The starting design is a 75-residue minibinder set against a MarR family transcriptional regulator from Lactobacillaceae. Its first helix lies across helix and strand residues of the target, while its second meets an arginine-rich loop. All structures and binding outcomes here are computed, not measured.

Target sequence: MEDSQLLDEYVEIYMSAIKYVEDLVSQPTKAYKLSFEQFLIMKEIAEDSSVSLIDIAKKRGVTRGAISRQIRVLLKLDYISQSTDPSDRRRLILNLTPSGQQTVSELLPKVQERFSSWMMAFGKENAKQMLFLMNEFRQKVMAEEN

Starting binder: EPPTDDEVAVMMHDVYLDLYDELEEEYDEEAMDILDQVLDDLIDEFDADPEAFLAGGGIAGFRRRLRRRFRRALR

Here is the predicted structure of the unmutated complex.
Amino acid sequence: MEDSQLLDEYVEIYMSAIKYVEDLVSQPTKAYKLSFEQFLIMKEIAEDSSVSLIDIAKKRGVTRGAISRQIRVLLKLDYISQSTDPSDRRRLILNLTPSGQQTVSELLPKVQERFSSWMMAFGKENAKQMLFLMNEFRQKVMAEEN
Amino acid sequence: EPPTDDEVAVMMHDVYLDLYDELEEEYDEEAMDILDQVLDDLIDEFDADPEAFLAGGGIAGFRRRLRRRFRRALR
Repeated sequence: MEDSQLLDEYVEIYMSAIKYVEDLVSQPTKAYKLSFEQFLIMKEIAEDSSVSLIDIAKKRGVTRGAISRQIRVLLKLDYISQSTDPSDRRRLILNLTPSGQQTVSELLPKVQERFSSWMMAFGKENAKQMLFLMNEFRQKVMAEEN
Repeated sequence: EPPTDDEVAVMMHDVYLDLYDELEEEYDEEAMDILDQVLDDLIDEFDADPEAFLAGGGIAGFRRRLRRRFRRALR
């Protein structure tokens, strides 16, 4: 098989598969007027009480400003609050409000249930093999480009 | 009751977020990185001397000051 043909097949399958899984697991967030990206930001805040806007931007490989727009939506929804780190006021620390915590608590099991349904349909061993190959790609290819 | 230094810093971030949305329509991502640096510089100046920041107009004039510093830095 020629490399150009193999490239075309990888891109097509990757794009269709990623879009399908993203749509599958993200559907519950629509009821809360959240994008999946916004839900993941809230989940990260729930998991780390000291996380800052800068930390999120770095982890996602985007600018501070790009994350600021997402944060502004979450602030307007009253799902998060902000404070500064007393040791470095350039760090905007983010926390869930009670409403935001309730939203994450309701959404997370719904997202997990849809993932579990996909896992059962695909097969646990197949899912493990796919994760293994995706991690191999990340370590061998993506790490060299960073 | 007057805001604490931490509360003022949050207000500075809020002004930045709002100004970012306005300027993003006019400037590319490289220019917007300069706005980020200007905010960091102004917060460092505030940390170094909060009383001077308040004497210079405090948060009420901060949007104009942030915009002015941004435009100066672009030149």

Acidic binder side chains pair with target Arg64, Arg69, Arg72, Arg89 and Arg90. Each variant is compared with the template, the best design so far, beginning with this one.

## Positions 14, 18 and 43

What does D14P/D18R/I43V do? Binder Asp14 hydrogen-bonds to target Gln82, Asp18 pairs with target Arg72, and Ile43 packs against target Arg89 and Arg90. By the model, the variant is far less likely to bind, and no reliable pose emerges. Proline may disrupt the helix and arginine may repel Arg72, but neither is tested alone.

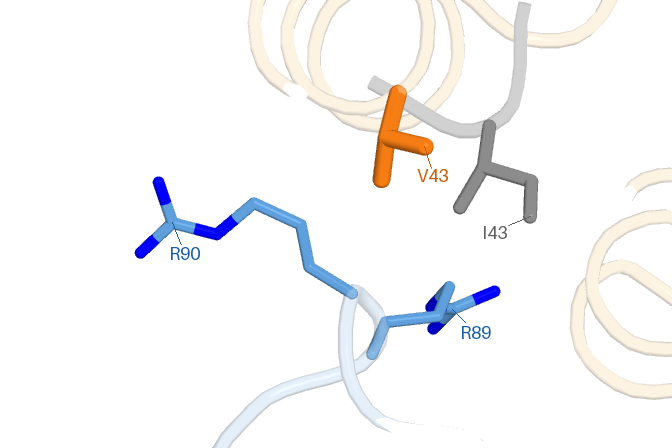
I43V beside target Arg89 and Arg90, with the old side chain gray, the new one orange and target residues blue. Throughout, dashed lines are the polar contacts of just the one model drawn; the description keeps to bonds found in a majority of the models.

## Position 47

How does D47S fare, given that binder Asp47 forms a salt bridge with target Arg89? The model rates it less likely to bind and cannot place it confidently. This template may depend on that charge pair.

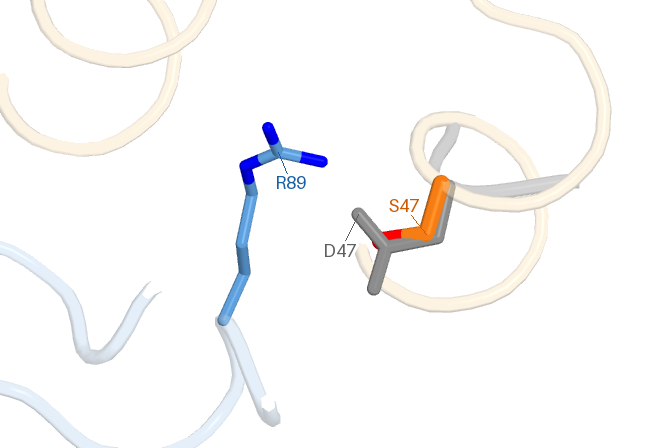
D47S overlaid on the template's pose, near target Arg89.

## Positions 6, 9 and 24

What comes of D6E/A9R/E24D? Binder Asp6 and Glu24 pair with target Arg89 and Arg69 respectively, and Ala9 rests against target Thr84 and Arg89. Predicted binding becomes much less likely, with no dependable pose. A long, positive side chain at 9 could crowd and repel Arg89, though the altered acid lengths may also matter.

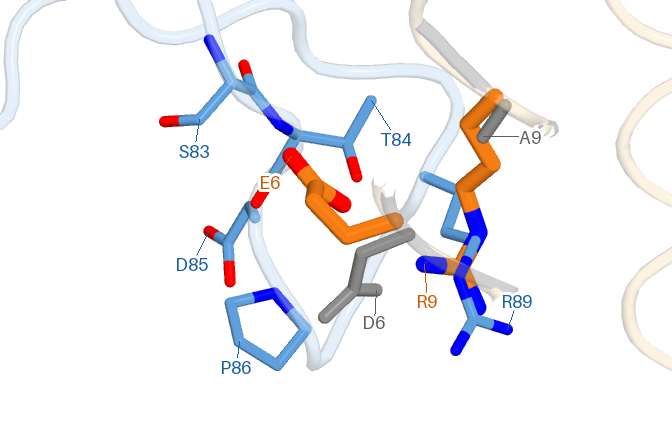
D6E/A9R overlaid on the template's pose, near target Thr84 and Arg89.

## Positions 24, 29 and 43

What happens with E24K/E29P/I43L? Binder Glu24 pairs with target Arg69, Glu29 touches target Thr63, and Ile43 meets target Arg89 and Arg90. The model finds binding about as likely, and the template stays. Lys24 sits near the like-charged Arg69, Pro29 has no steady contact, and Leu43 keeps only Arg90. A new hydrogen bond from binder Tyr16 to the target's Gly65 backbone may compensate.

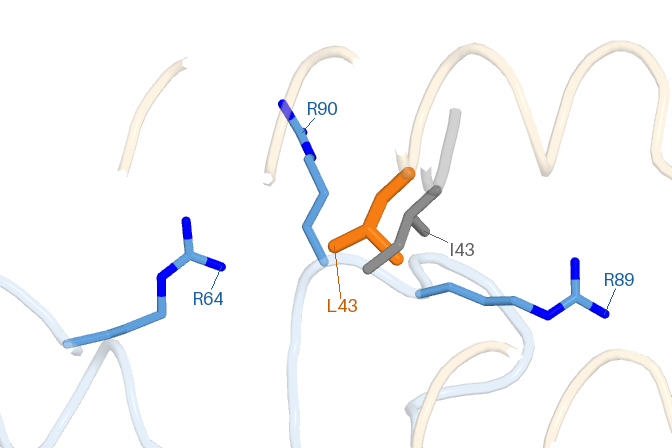
I43L with target Arg64, Arg89 and Arg90.

## Position 17

Binder Leu17 packs against target Ser68, so what does L17F change? This variant is more likely to bind, by the model, and becomes the template. Phe17 keeps Ser68 and also reaches target Leu53, Arg72 and Leu92. The larger ring probably covers a partly hydrophobic patch that leucine leaves open.

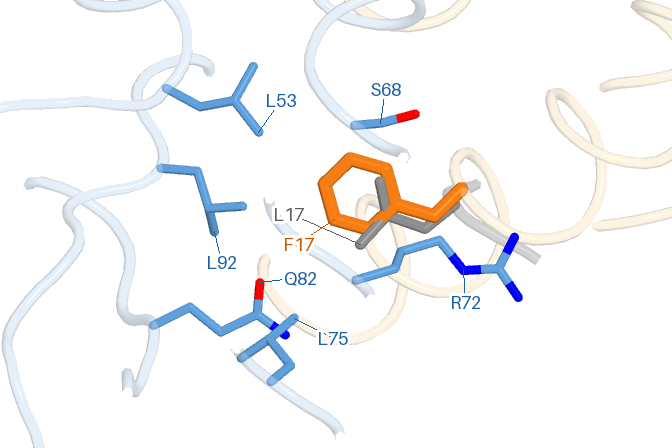
L17F among target Leu53, Ser68, Arg72 and Leu92.

## Position 13

What is the effect of H13M? Binder His13 hydrogen-bonds to the backbone of target Arg89 and packs against target Arg90 and Leu92. The modelled chance of binding falls sharply, and no trustworthy pose remains. Methionine cannot donate that bond and lacks the flat ring, suggesting that histidine anchors the helix to the loop.

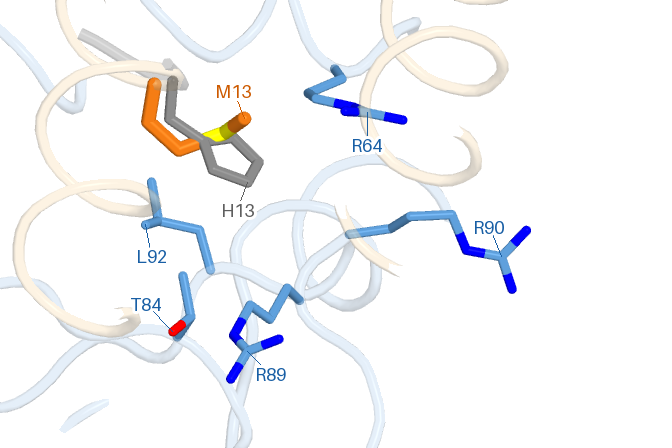
H13M overlaid on the template's pose, near target Arg89, Arg90 and Leu92.

## Positions 6, 9 and 24 again

How does D6M/A9Y/E24D compare? Binder Asp6 and Glu24 bridge to target Arg89 and Arg69, while Ala9 sits against target Thr84 and Arg89. The model judges the variant far less likely to bind and settles on no pose. Tyrosine may be too bulky at 9, but the other mutations could share the cost.

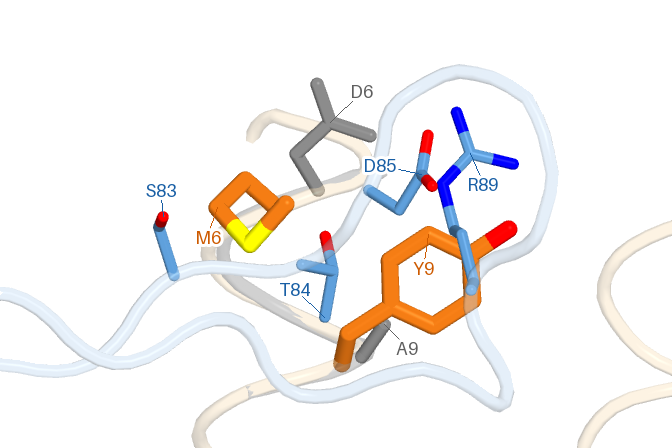
D6M/A9Y overlaid on the template's pose, near target Thr84 and Arg89.

## Positions 5, 6 and 14

What follows from D5L/D6N/D14N? Binder Asp5 grazes target Arg89, Asp6 pairs with it, and Asp14 hydrogen-bonds to target Gln82. Binding is more likely, by the model, so this is the new template. Asn6 hydrogen-bonds to target Thr84 and Arg89, Asn14 keeps Gln82, and Leu5 stays peripheral. Amides, which both donate and accept hydrogen bonds, may suit this strand, though no mutation earns individual credit.

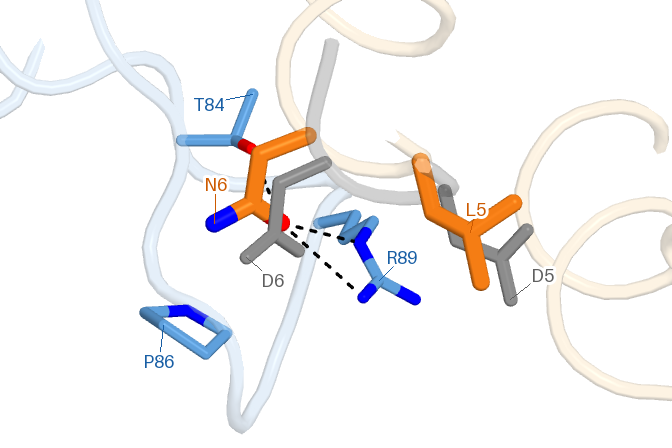
D5L/D6N near target Thr84, Pro86 and Arg89.

## Positions 9, 40 and 44

What does A9H/D40G/D44S bring? Binder Ala9 touches target Thr84 and Arg89, while Asp40 and Asp44 pair with target Arg64 and Arg90 respectively. The predicted likelihood of binding drops steeply. His9 keeps alanine's contacts and Ser44 hydrogen-bonds to Arg90, but both salt bridges disappear. That loss, with flexible glycine in a helix, plausibly loosens the second helix's hold.

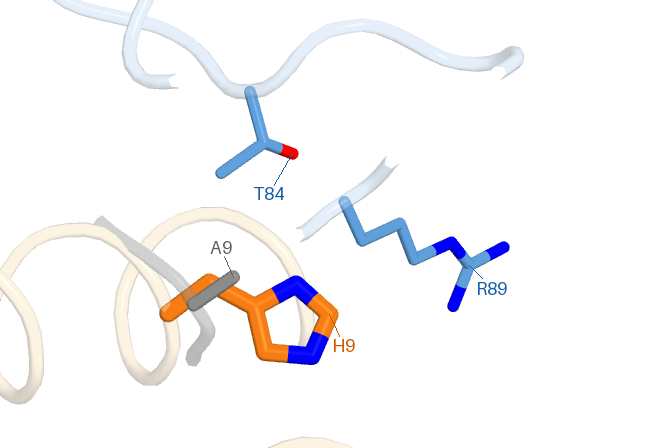
A9H against target Thr84 and Arg89.

## Position 37

Binder Gln37 has no steady target contact, so how does Q37E fare? The model sees essentially no change in the likelihood of binding, and the template stands. Glu37 also lacks a steady partner, so its charge probably lies too far away to help.

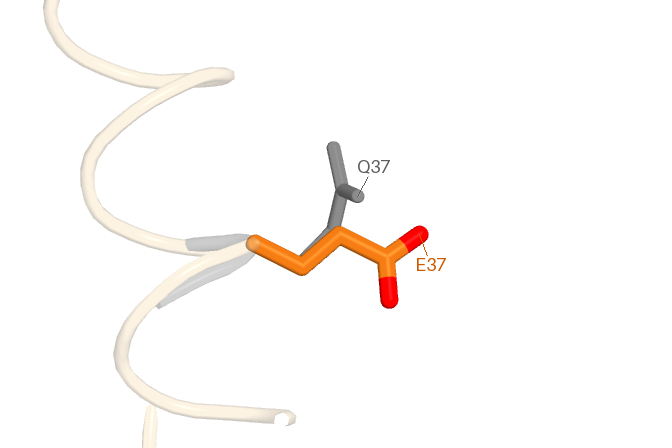
Q37E, with no target residue close enough to draw.

## Positions 6, 13 and 33

What happens under N6L/H13M/D33H? Binder Asn6 hydrogen-bonds to target Thr84 and Arg89, His13 holds the target's Arg89 backbone, and Asp33 brushes target Thr63. By the model, binding is much less likely. The pose shifts: Leu6 and Met13 scarcely reach the target, His33 remains marginal, and binder Ala9 loses its packing. The missing hydrogen bonds probably let the first helix slide.

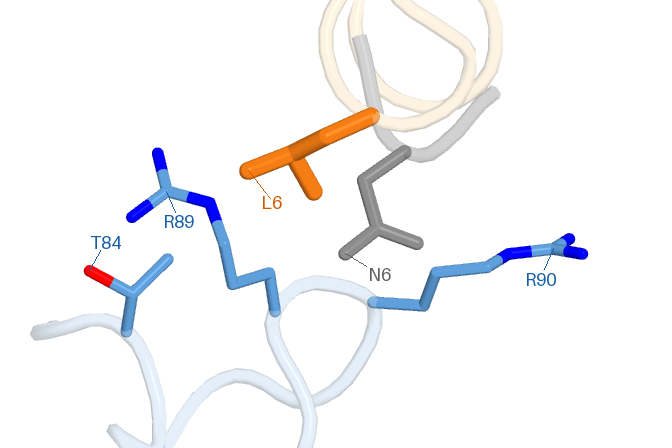
N6L near target Thr84, Arg89 and Arg90, with the old binder overlaid on the new pose.

## Positions 6, 13 and 47

And N6I/H13D/D47Q? Binder Asn6, His13 and Asp47 all make polar contacts with target Arg89. The variant is far less likely to bind, by the model, and lacks a credible pose. Aspartate might seem suited to an arginine-rich loop, but it cannot donate a hydrogen bond to a backbone carbonyl. The other mutations may add to the loss.

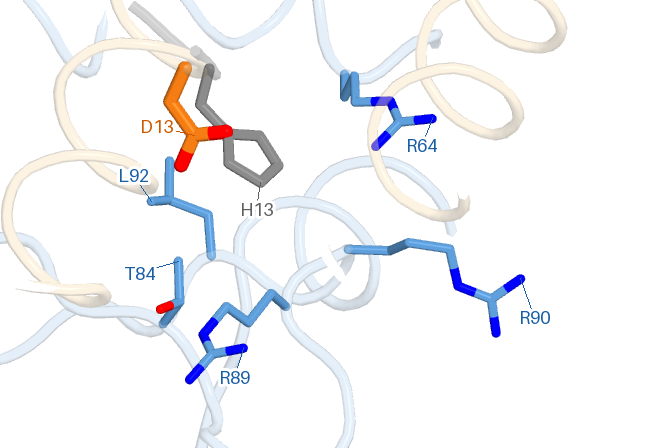
H13D overlaid on the template's pose, near target Arg89, Arg90 and Leu92.

## Positions 11, 39 and 47

What does M11Q/L39F/D47S yield? Binder Met11 has no steady target contact, Leu39 skims target Arg64, and Asp47 pairs with target Arg89. The model makes this variant more likely to bind, and it takes over as template. None of the new side chains makes substantial contact, though binder Asn6 gains packing on target Ser83, and Asp44 on target Arg90. These contacts do not clearly explain the gain, and the contrast with D47S alone suggests that context matters.

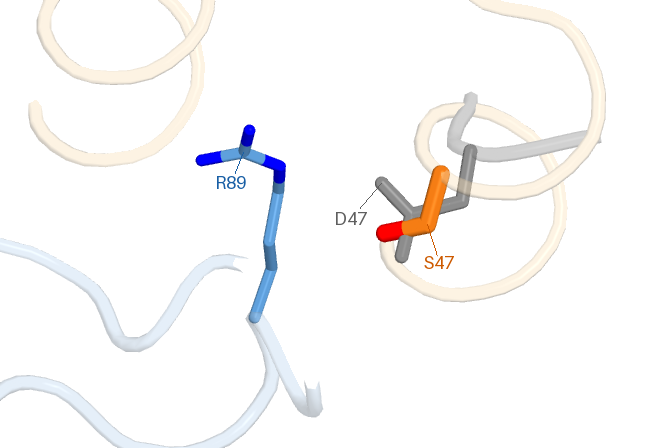
D47S beside target Arg89.

## Positions 9, 16 and 36

How does A9V/Y16N/D36G turn out? Binder Ala9 meets target Thr84 and Arg89, Tyr16 packs against target Arg64, and Asp36 forms a salt bridge with Arg64. Binding becomes far less likely in the model. Val9 retains its neighbors, but Asn16 and Gly36 lose steady contact. Removing both an aromatic ring and a countercharge from Arg64 is a likely cause.

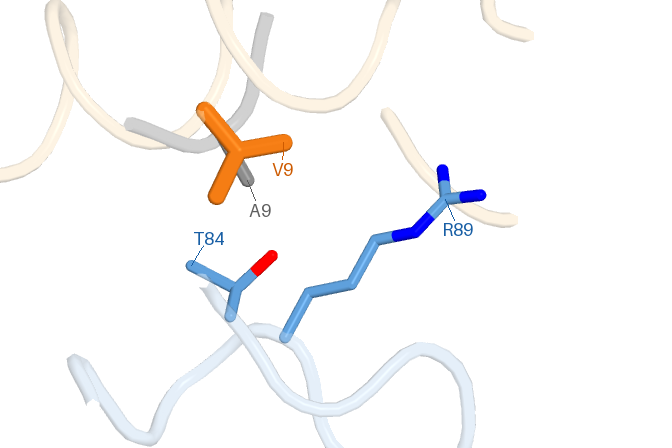
A9V against target Thr84 and Arg89.

## Positions 13, 24 and 46

What results from H13R/E24L/F46L? Binder His13 and Phe46 contact target Arg89, and Glu24 pairs with target Arg69. The model gives a much lower chance of binding and no convincing pose. Arginine can donate hydrogen bonds, but is probably too long and too positive for this loop, although its effect is not isolated.

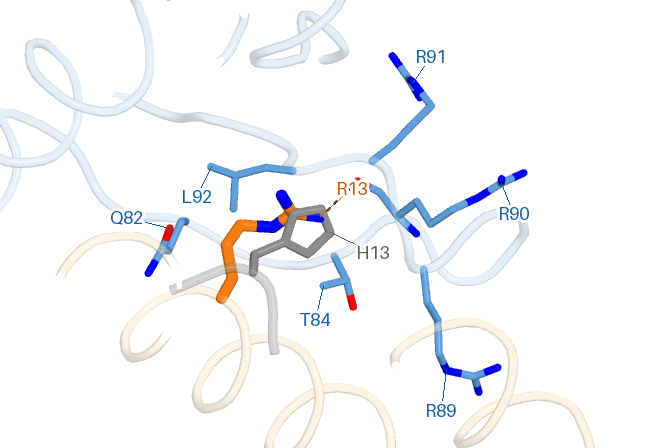
H13R near target Thr84, Arg89, Arg90 and Leu92.

## Positions 6, 40 and 43

What does N6D/D40Y/I43Y do? Binder Asn6 hydrogen-bonds to target Thr84, Asp40 pairs with target Arg64, and Ile43 packs against target Arg89 and Arg90. By the model, this combination is far less likely to bind. Asp6 gains a salt bridge to Arg89 and Tyr43 bonds to its backbone, while binder His13 switches to the Arg90 backbone. Tyr40 gives up the Arg64 bridge, and that loss or crowding by the two rings may outweigh the new bonds.

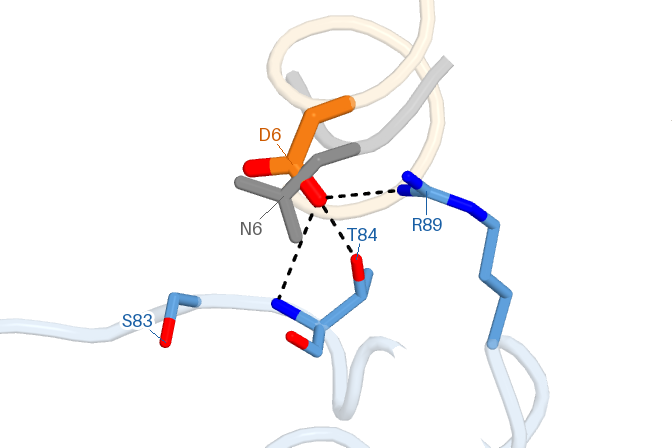
N6D with target Ser83, Thr84 and Arg89.

## Positions 21, 24 and 43

Where does D21E/E24M/I43L lead? Binder Asp21 pairs with target Arg69 and Arg72, Glu24 with Arg69, and Ile43 touches target Arg89 and Arg90. The variant is less likely to bind, by the model. Glu21 keeps both bridges, Met24 loses contact, and Leu43 retains only Arg90. Since an earlier variant tolerates similar losses at 24 and 43, the cause is uncertain.

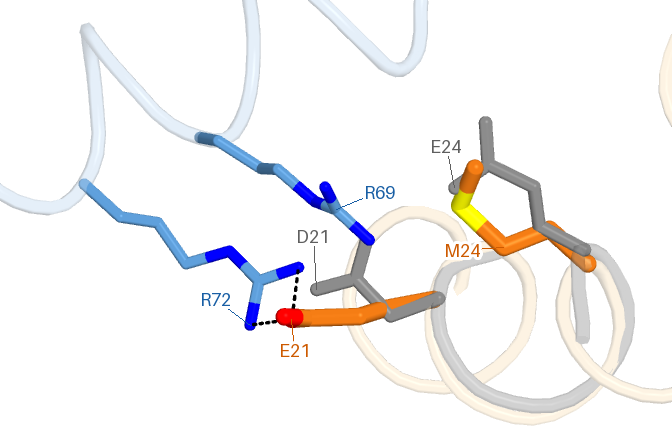
D21E/E24M facing target Arg69 and Arg72.

## Positions 6, 39 and 47

What about N6D/F39H/S47T? Binder Asn6 contacts target Ser83 and Thr84, while Phe39 and Ser47 lightly touch target Arg64 and Arg89 respectively. Predicted binding is about as likely as before, leaving the template in place. Asp6 keeps the Thr84 hydrogen bonds and adds an Arg89 salt bridge, while His39 and Thr47 contribute little contact. Either amide or acid seems workable at 6.

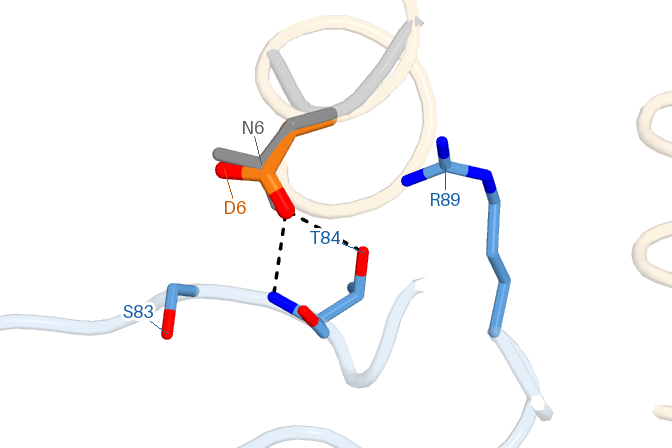
N6D beside target Ser83, Thr84 and Arg89.

## Position 5

What does L5W change, where binder Leu5 only grazes target Arg89? The modelled likelihood of binding holds level, and the template is kept. Trp5 is equally marginal, so its bulk probably finds no surface to cover.

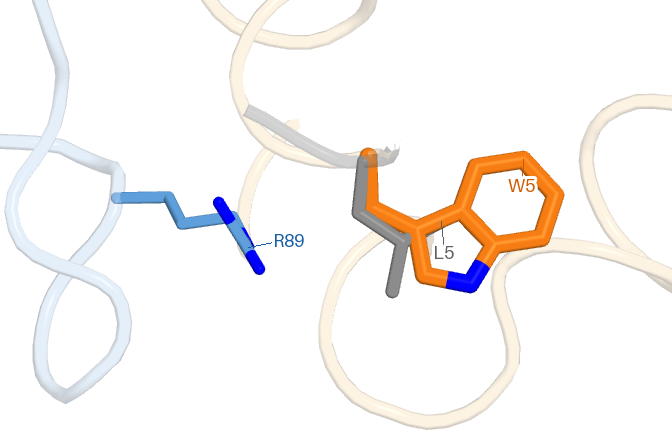
L5W near target Arg89.

## What the target favors

The best design carries D5L/D6N/M11Q/D14N/L17F/L39F/D47S. By the model, it is far more likely to bind than the start, and its predicted interface is confident.

Final binder: EPPTLNEVAVQMHNVYFDLYDELEEEYDEEAMDILDQVFDDLIDEFSADPEAFLAGGGIAGFRRRLRRRFRRALR

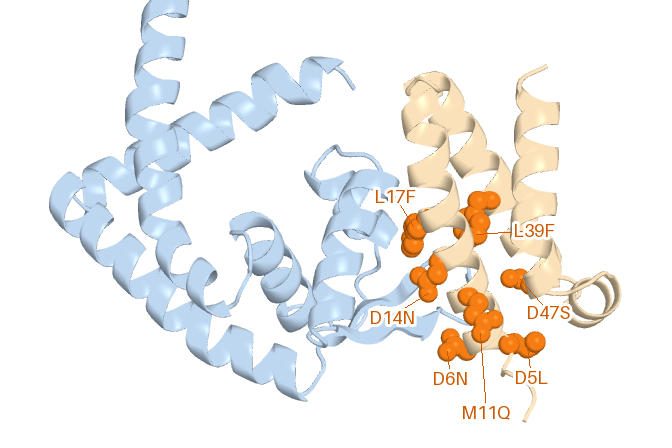
The final complex, with the target pale blue, the binder pale orange and side chains that differ from the start as orange spheres.

The predictions favor binder His13 bonded to the target's Arg89 backbone, and Phe17 over target Leu53, Ser68 and Leu92; single mutations support both. They also favor asparagine or aspartate at binder position 6 for target Thr84, and a hydrogen-bonding partner at 14 for target Gln82.

Combined mutations give weaker evidence for keeping binder Ala9 small, Tyr16, Asp36 and Asp40 around target Arg64, and acids at 18, 21 and 44 facing target Arg72, Arg69 and Arg90. Binder positions 5 and 37 appear permissive, while 47 depends on context. The predictions argue against replacing His13 and, less certainly, against bulk at 9, proline or glycine within the helices' contact faces, and stripping several acids from this arginine-rich interface.